Interviewer: What surface of the target does the binder cover?

Designer: A mostly helical face, with adjoining strand and loop residues, on a Clostridia protein containing a ribosomal protein eL8/eL30/eS12/Gadd45 domain. The binder is a nanobody. All structures and binding effects here are computed predictions, not laboratory measurements.

Interviewer: The target sequence is MNNKDKVLSMLGFAQKAGKLVSGESAVKAVYKKGQIYLLILADDFGENRKKFWSHIAAEDNIPVIVVSSKKELGVAVGLSPRALLGITDKQMAIAIEKYMQ

The starting nanobody is QVQLVESGGGLVQAGGSLRLSCAASGFTVSINNMYWYRQAPGKEREWVAAIIAQAGLEEYADSVKGRFTISRDNAKNTVYLQMNSLKPEDTAVYYCYVRVEGEYWGQGTQVTVSA

Predicted complex (target, then binder):
């Protein structure tokens, strides 16, 4: 299983476990509470949106992964296409980051 | 084992330029997000610049935008920070940083900007 497939599998698991939020509105709300440990951006997310999230995450030292597509991320979590996911569990975030090596 | 070694700091007059280098080992720069931070005396460490590797994006703190450029040389596994139009407020120890199964900081390199 390649690294992208491992990340997508873990995202499905995180969603089922209630350790993931998806979509910009939900991510913003949880982010303000300090409960985001990893951001995942679709590669086909708009360039200005990728810049915005990458910038604020860098300021707050929150890791960012850019991977896959909106369509594939949506399928991985059992939803319509998703440009942005937030991982709300620290151990899950660490496990997902390992696969991006 | 992951190592980051910064170099290129020094004393420079306001308006001058410096280029910092961060030689990396134990991981591949081209596929990892790479960051520069700085810490001025009596202040908290603050983010300066980042490369978001898979997105091909470079991002900068507002205070350095237009003056600093982050770049990399993948063949040398090295990250750079080109600092132009330096101000006394840029005086700090500059740190290279990566997350690769943990957080890793370099030892830092001192940049001092005199009036």
């Amino acid at each position: 299983m390649n690294n992208k497939d491992k990340v997508l599998s873990m995202l499905g698991f995180a969603q089922k476990a209630g350790k993931l939020v998806s979509g910009e509105s939900a991510v913003k709300a949880v982010y303000k509470k300090g409960q985001i440990y990893l951001l995942i951006l679709a590669d086909d997310f708009g360039e200005n949106r990728k810049k915005f999230w990458s910038h604020i995450a860098a300021e707050d030292n929150i890791p960012v992964i850019v991977v896959s597509s909106k369509k594939e991320l949506g399928v991985a979590v059992g939803l319509s296409p998703r440009a942005l996911l937030g991982i709300t569990d620290k151990q899950m975030a660490i496990a997902i980051e390992k696969y991006m090596q | 084992q992951v190592q980051l070694v910064e170099s290129g700091g020094g004393l420079v007059q306001a308006g001058g330029s410096l280029r910092l280098s961060c030689a990396a080992s134990g991981f591949t720069v081209s596929i990892n997000n790479m960051y520069w931070y700085r810490q001025a005396p009596g202040k908290e460490r603050e983010w300066v610049a980042a490369i978001i590797a898979q997105a091909g994006l470079e991002e900068y703190a507002d205070s350095v935008k237009g003056r600093f450029t982050i770049s990399r040389d993948n063949a040398k596994n090295t990250v750079y920070l080109q600092m132009n139009s330096l101000k006394p407020e840029d005086t700090a120890v500059y740190y290279c940083y990566v997350r690769v199964e943990g957080e890793y900081w370099g030892q830092g390199t001192q940049v001092t900007v005199s009036a």

Numbering runs sequentially along each chain, without an antibody scheme. What happens with the binder's Glu59 to His, in CDR2?

Designer: Glu59 forms a salt bridge with target Lys51 and a hydrogen bond with target His55. The modelled interaction gets stronger, so this mutant becomes the parent, the design to beat. His59 rests against the target's Lys51, Ser54 and His55, hydrogen bonding to the latter two. Broader contact with this helix may outweigh losing both the salt bridge and binder Tyr60's backbone bond to His55.

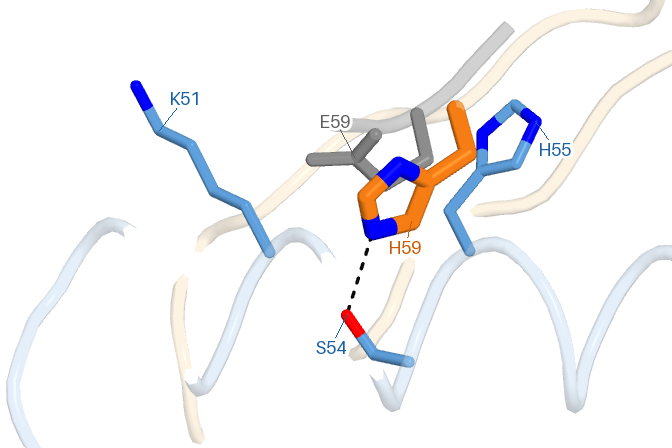
Glu59 to His beside target Lys51, Ser54 and His55, with the old side chain gray, the new one orange and target residues blue. Throughout, dashed lines are the polar contacts of just the one model drawn; the text counts only contacts that most of the models share.

Interviewer: And Tyr97 to Trp, in CDR3?

Designer: Tyr97 lies against target Asn61 and hydrogen bonds to it. Predicted binding is much weaker. Trp touches target Asn61 and Pro63 but lacks that bond, a loss that may matter in this parent despite new contacts elsewhere.

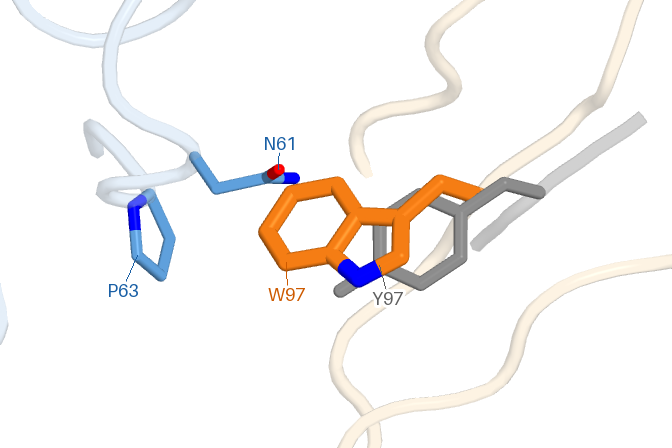
Tyr97 to Trp near target Asn61 and Pro63.

Interviewer: What about Leu57 to Met, in CDR2?

Designer: Leu57 leans on target Lys50 and Lys51. The substitution is predicted to be neutral, so the parent stays. Met also reaches target Glu47, but either hydrophobic side chain probably suits the lysines' carbon stems.

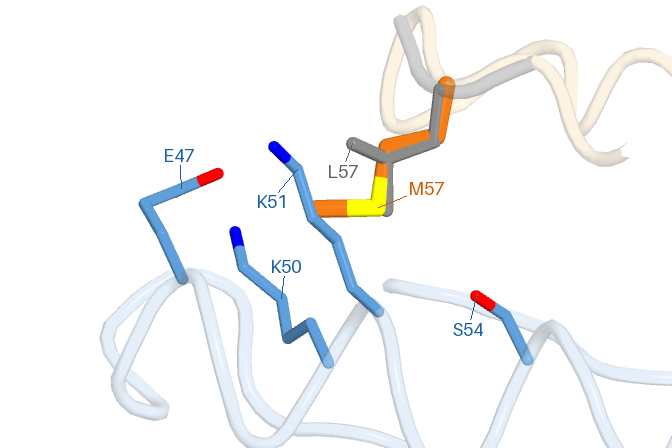
Leu57 to Met with target Glu47, Lys50, Lys51 and Ser54.

Interviewer: How does Arg99 to Tyr fare?

Designer: This CDR3 arginine contacts target Pro63 and forms a salt bridge with target Glu97. The substitution is predicted to impair binding severely. The mutant has no reliable placement on the target, so blaming the lost charge is only a guess.

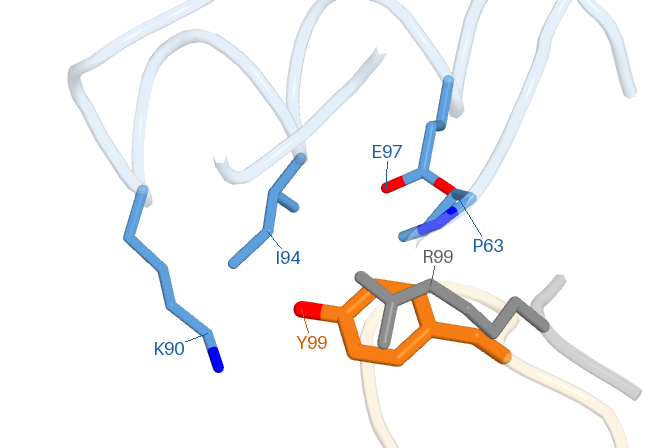
Arg99 to Tyr with target Pro63, Lys90, Ile94 and Glu97.

Interviewer: Suppose Leu57 to Met, His59 to Leu and Glu101 to Gly come together.

Designer: Leu57 and His59 sit on the target helix carrying Lys51, while Glu101, in CDR3, touches target Lys98. Predicted binding is stronger, and all three carry forward. Met57 keeps the lysine contacts, Leu59 meets target Lys51 and Ser54 without hydrogen bonds, and Gly101 only grazes target Lys98 and Gln101. Binder Tyr37 gains a bond to target Ala58's backbone. Met57 alone is predicted to be neutral, but no single substitution can claim the gain.

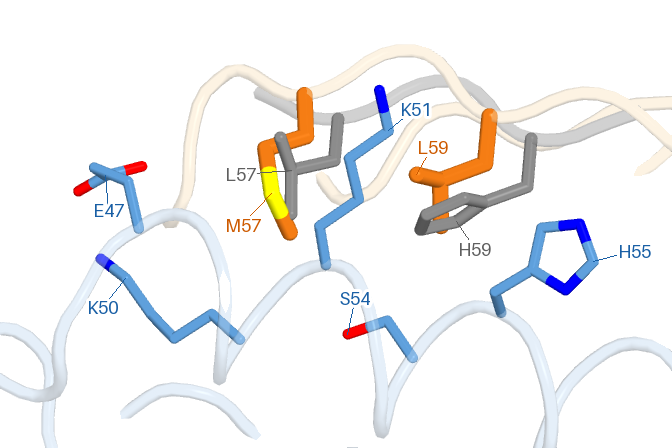
His59 to Leu and Leu57 to Met along target Glu47, Lys50, Lys51, Ser54 and His55.

Interviewer: What does Arg99 to Leu do?

Designer: Arg99 still touches target Pro63 and pairs with target Glu97. The modelled interaction gets far weaker. Leu contacts both, but this modest hydrophobic side chain apparently cannot make up for the salt bridge.

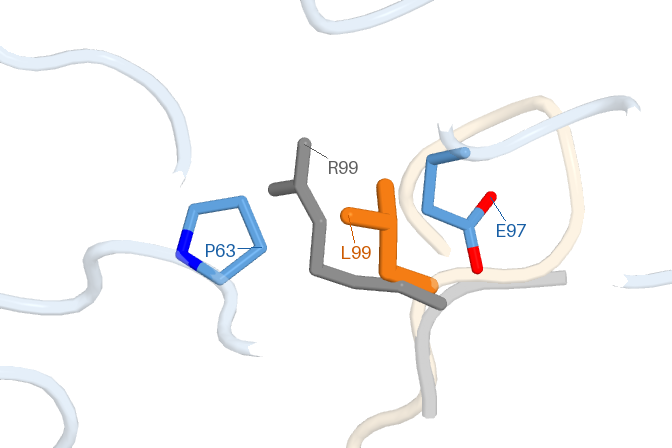
Arg99 to Leu beside target Pro63 and Glu97.

Interviewer: And Arg99 to Tyr on this parent?

Designer: It replaces the same arginine contacts. Here it is predicted to improve binding, and it is kept. Tyr lies against target Pro63 and Glu97, and binder Gly101's backbone now hydrogen bonds to that glutamate. Binder Ala55 loses contact with target Val66, and binder Tyr97 loses its bond to target Asn61. Perhaps glycine lets the loop settle around the ring, though the parent has also changed at 57 and 59.

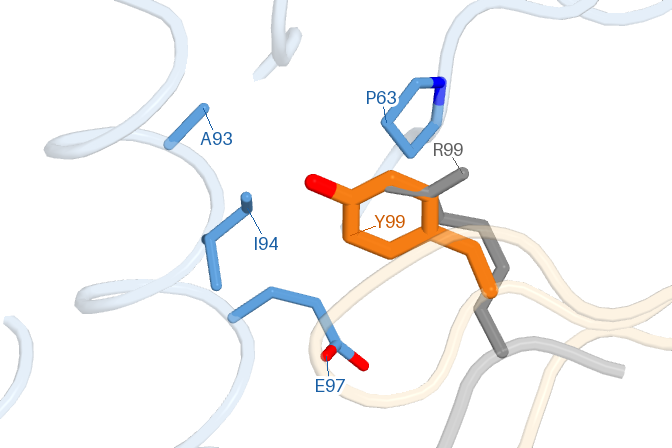
Arg99 to Tyr with target Pro63, Ala93, Ile94 and Glu97.

Interviewer: In CDR1, what about Asn32 to Arg?

Designer: Asn32 hydrogen bonds to Gln101, the target's terminal residue. The substitution is predicted to be deleterious. Arg touches Gln101 and forms a salt bridge with target Glu97, but that seems a poor trade for the hydrogen bond.

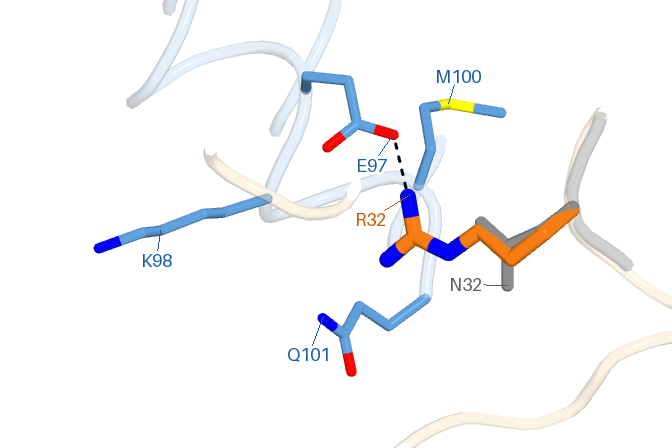
Asn32 to Arg near target Glu97, Lys98, Met100 and Gln101.

Interviewer: And Tyr97 to Arg?

Designer: Tyr97 now simply rests on target Asn61. Predicted binding is far weaker. Arg keeps that contact and adds a hydrogen bond, and other bonds appear nearby, so the contacts don't explain the loss. The position may need an aromatic ring.

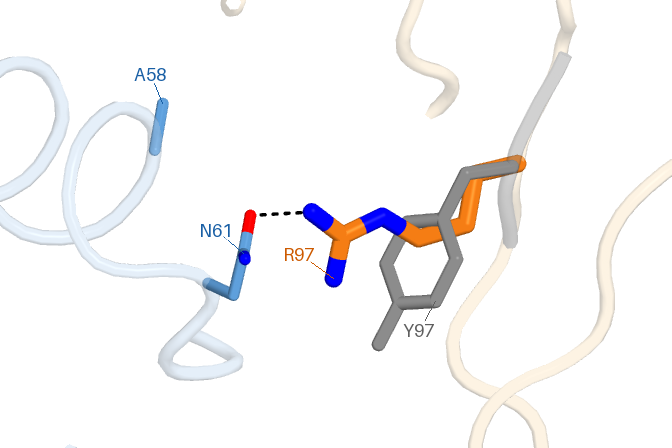
Tyr97 to Arg beside target Ala58 and Asn61.

Interviewer: How about Asn32 to Gln?

Designer: The contact at stake is again the bond to target Gln101. The modelled interaction gets weaker. Gln only brushes the target's Glu97, Met100 and Gln101. As with Arg, the longer side chain seems poorly placed to make that bond.

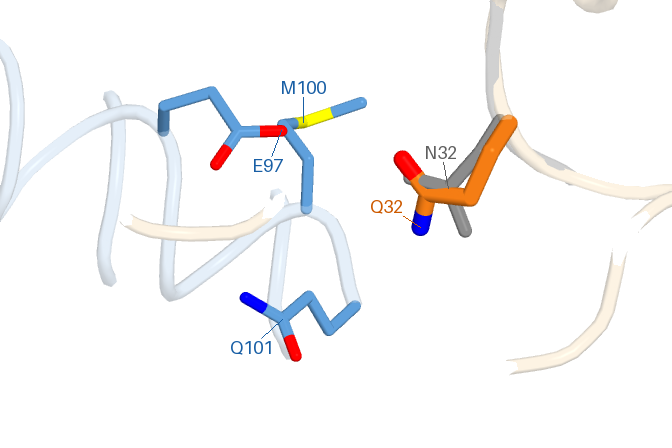
Asn32 to Gln with target Glu97, Met100 and Gln101.

Interviewer: What if Asn32 to Arg, Tyr97 to Phe and Tyr99 to Ile are combined?

Designer: The original residues contact the target's Gln101, Asn61, and Pro63 with Glu97, respectively. The combination is predicted to be strongly deleterious, and no dependable complex emerges. Arg32 is unfavorable alone, but the blame cannot be apportioned.

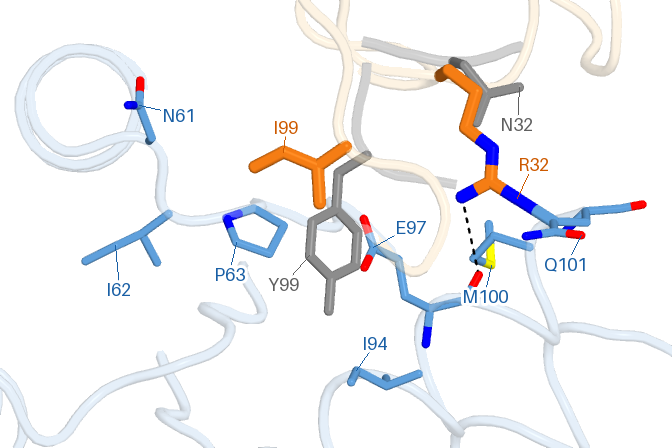
Tyr99 to Ile and Asn32 to Arg with target Asn61, Ile62, Pro63, Ile94, Glu97, Met100 and Gln101.

Interviewer: And Asn32 to Gly, Ile52 to Gly and Tyr99 to Phe?

Designer: Asn32 and Tyr99 have those same partners, and Ile52, in CDR2, touches target Ser54. Predicted binding is much weaker, with the binder's position uncertain. The glycines remove side chains and may loosen the loops, so this says little about Phe99 itself.

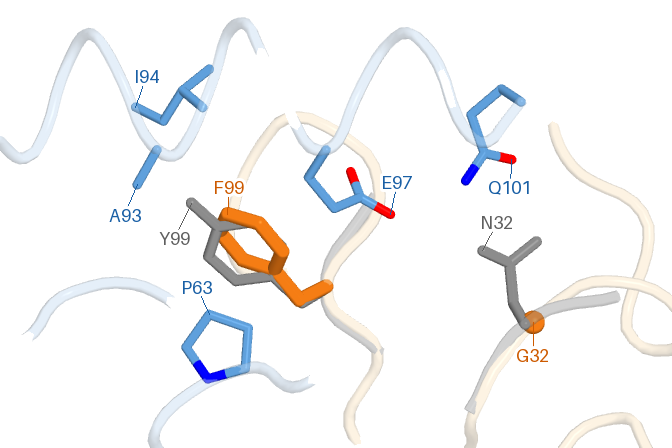
Tyr99 to Phe and Asn32 to Gly, overlaid on the parent's pose, with target Pro63, Ala93, Ile94, Glu97 and Gln101.

Interviewer: What happens with Asn33 to Tyr?

Designer: Asn33, in CDR1, hydrogen bonds to the backbone of target Val64, in a strand. The substitution is predicted to impair binding greatly. The resulting arrangement is unreliable, but a bulky ring plausibly cannot fit where a small amide reaches the backbone.

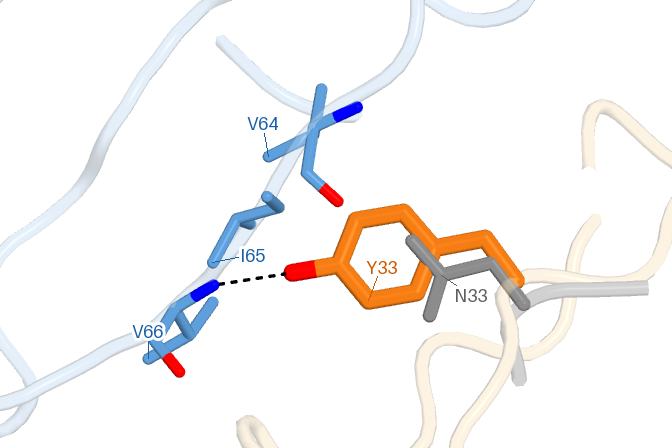
Asn33 to Tyr beside target Val64, Ile65 and Val66.

Interviewer: Take Tyr35 to Leu, Tyr99 to Trp and Gly101 to Asp together.

Designer: Tyr35, in CDR1, covers target Ala58, Tyr99 meets target Pro63 and Glu97, and Gly101's backbone bonds to that glutamate. The modelled interaction gets much weaker, leaving no trustworthy placement. Asp might repel target Glu97, but either other substitution could be responsible.

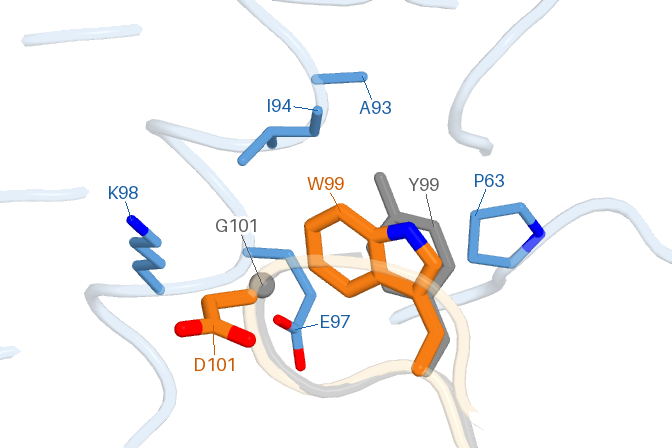
Tyr99 to Trp and Gly101 to Asp, overlaid on the parent's pose, with target Pro63, Ala93, Ile94, Glu97 and Lys98.

Interviewer: What does Tyr97 to Trp do on the current parent?

Designer: Tyr97 touches target Asn61 without a hydrogen bond. The substitution is predicted to be beneficial, giving a new parent. Trp spans target Asn61 and Pro63, just as in the earlier mutant. The difference may be that there is now no bond to sacrifice, so the larger ring's extra contact pays off.

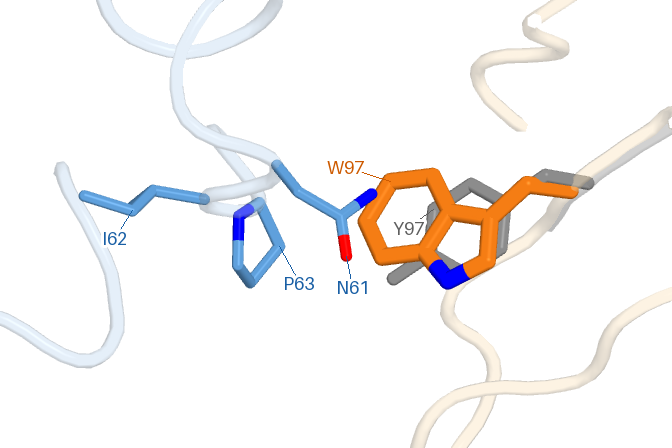
Tyr97 to Trp with target Asn61, Ile62 and Pro63.

Interviewer: And Tyr99 to Leu?

Designer: Tyr99 lies against target Pro63 and Glu97. Predicted binding is far weaker, so Tyr stays. Leu touches both, while binder Met57 loses contact with target Glu47. Leu probably fits this spot less well than the broad tyrosine ring.

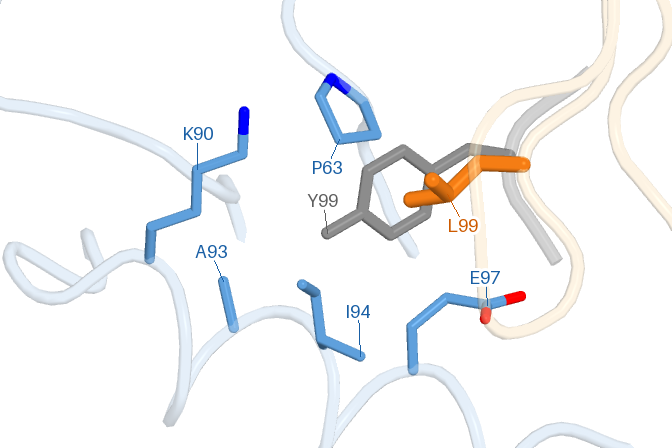
Tyr99 to Leu with target Pro63, Lys90, Ala93, Ile94 and Glu97.

Interviewer: Which design comes out best overall?

Designer: The one carrying Leu57 to Met, Glu59 to Leu, Tyr97 to Trp, Arg99 to Tyr and Glu101 to Gly. Its predicted binding is much stronger than the starting nanobody's, and its interface is modelled with confidence.

Its sequence is QVQLVESGGGLVQAGGSLRLSCAASGFTVSINNMYWYRQAPGKEREWVAAIIAQAGMELYADSVKGRFTISRDNAKNTVYLQMNSLKPEDTAVYYCWVYVGGEYWGQGTQVTVSA

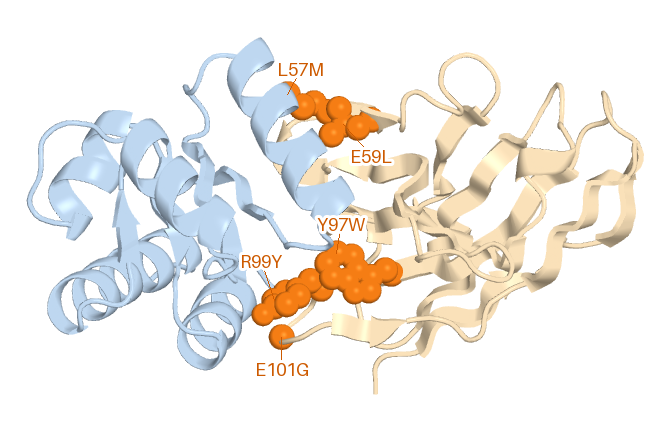
The whole final complex, with the target pale blue, the binder pale orange and side chains that differ from the start as orange spheres.

Interviewer: So what does this target want from a binder?

Designer: The predictions favor aromatic rings over the target's Asn61 and Pro63, supplied by binder Trp97 and Tyr99, alongside Gly101, whose backbone bonds to target Glu97. Context matters, since both rings are strongly unfavorable in an earlier parent. They also favor keeping short amides at binder 32 and 33, bonding to target Gln101 and the Val64 backbone.

Along the target helix from Lys50 to Ala58, uncharged side chains fit: Met or Leu at binder 57, and Leu or His at 59. Binder Tyr35, Tyr37, Trp47 and Ile52 also contact this helix, though none is varied alone.

The predictions argue against longer side chains at binder 32, a bulky ring at 33, Arg at 97 and Leu at 99. An added salt bridge or hydrogen bond is not enough by itself to make predicted binding stronger.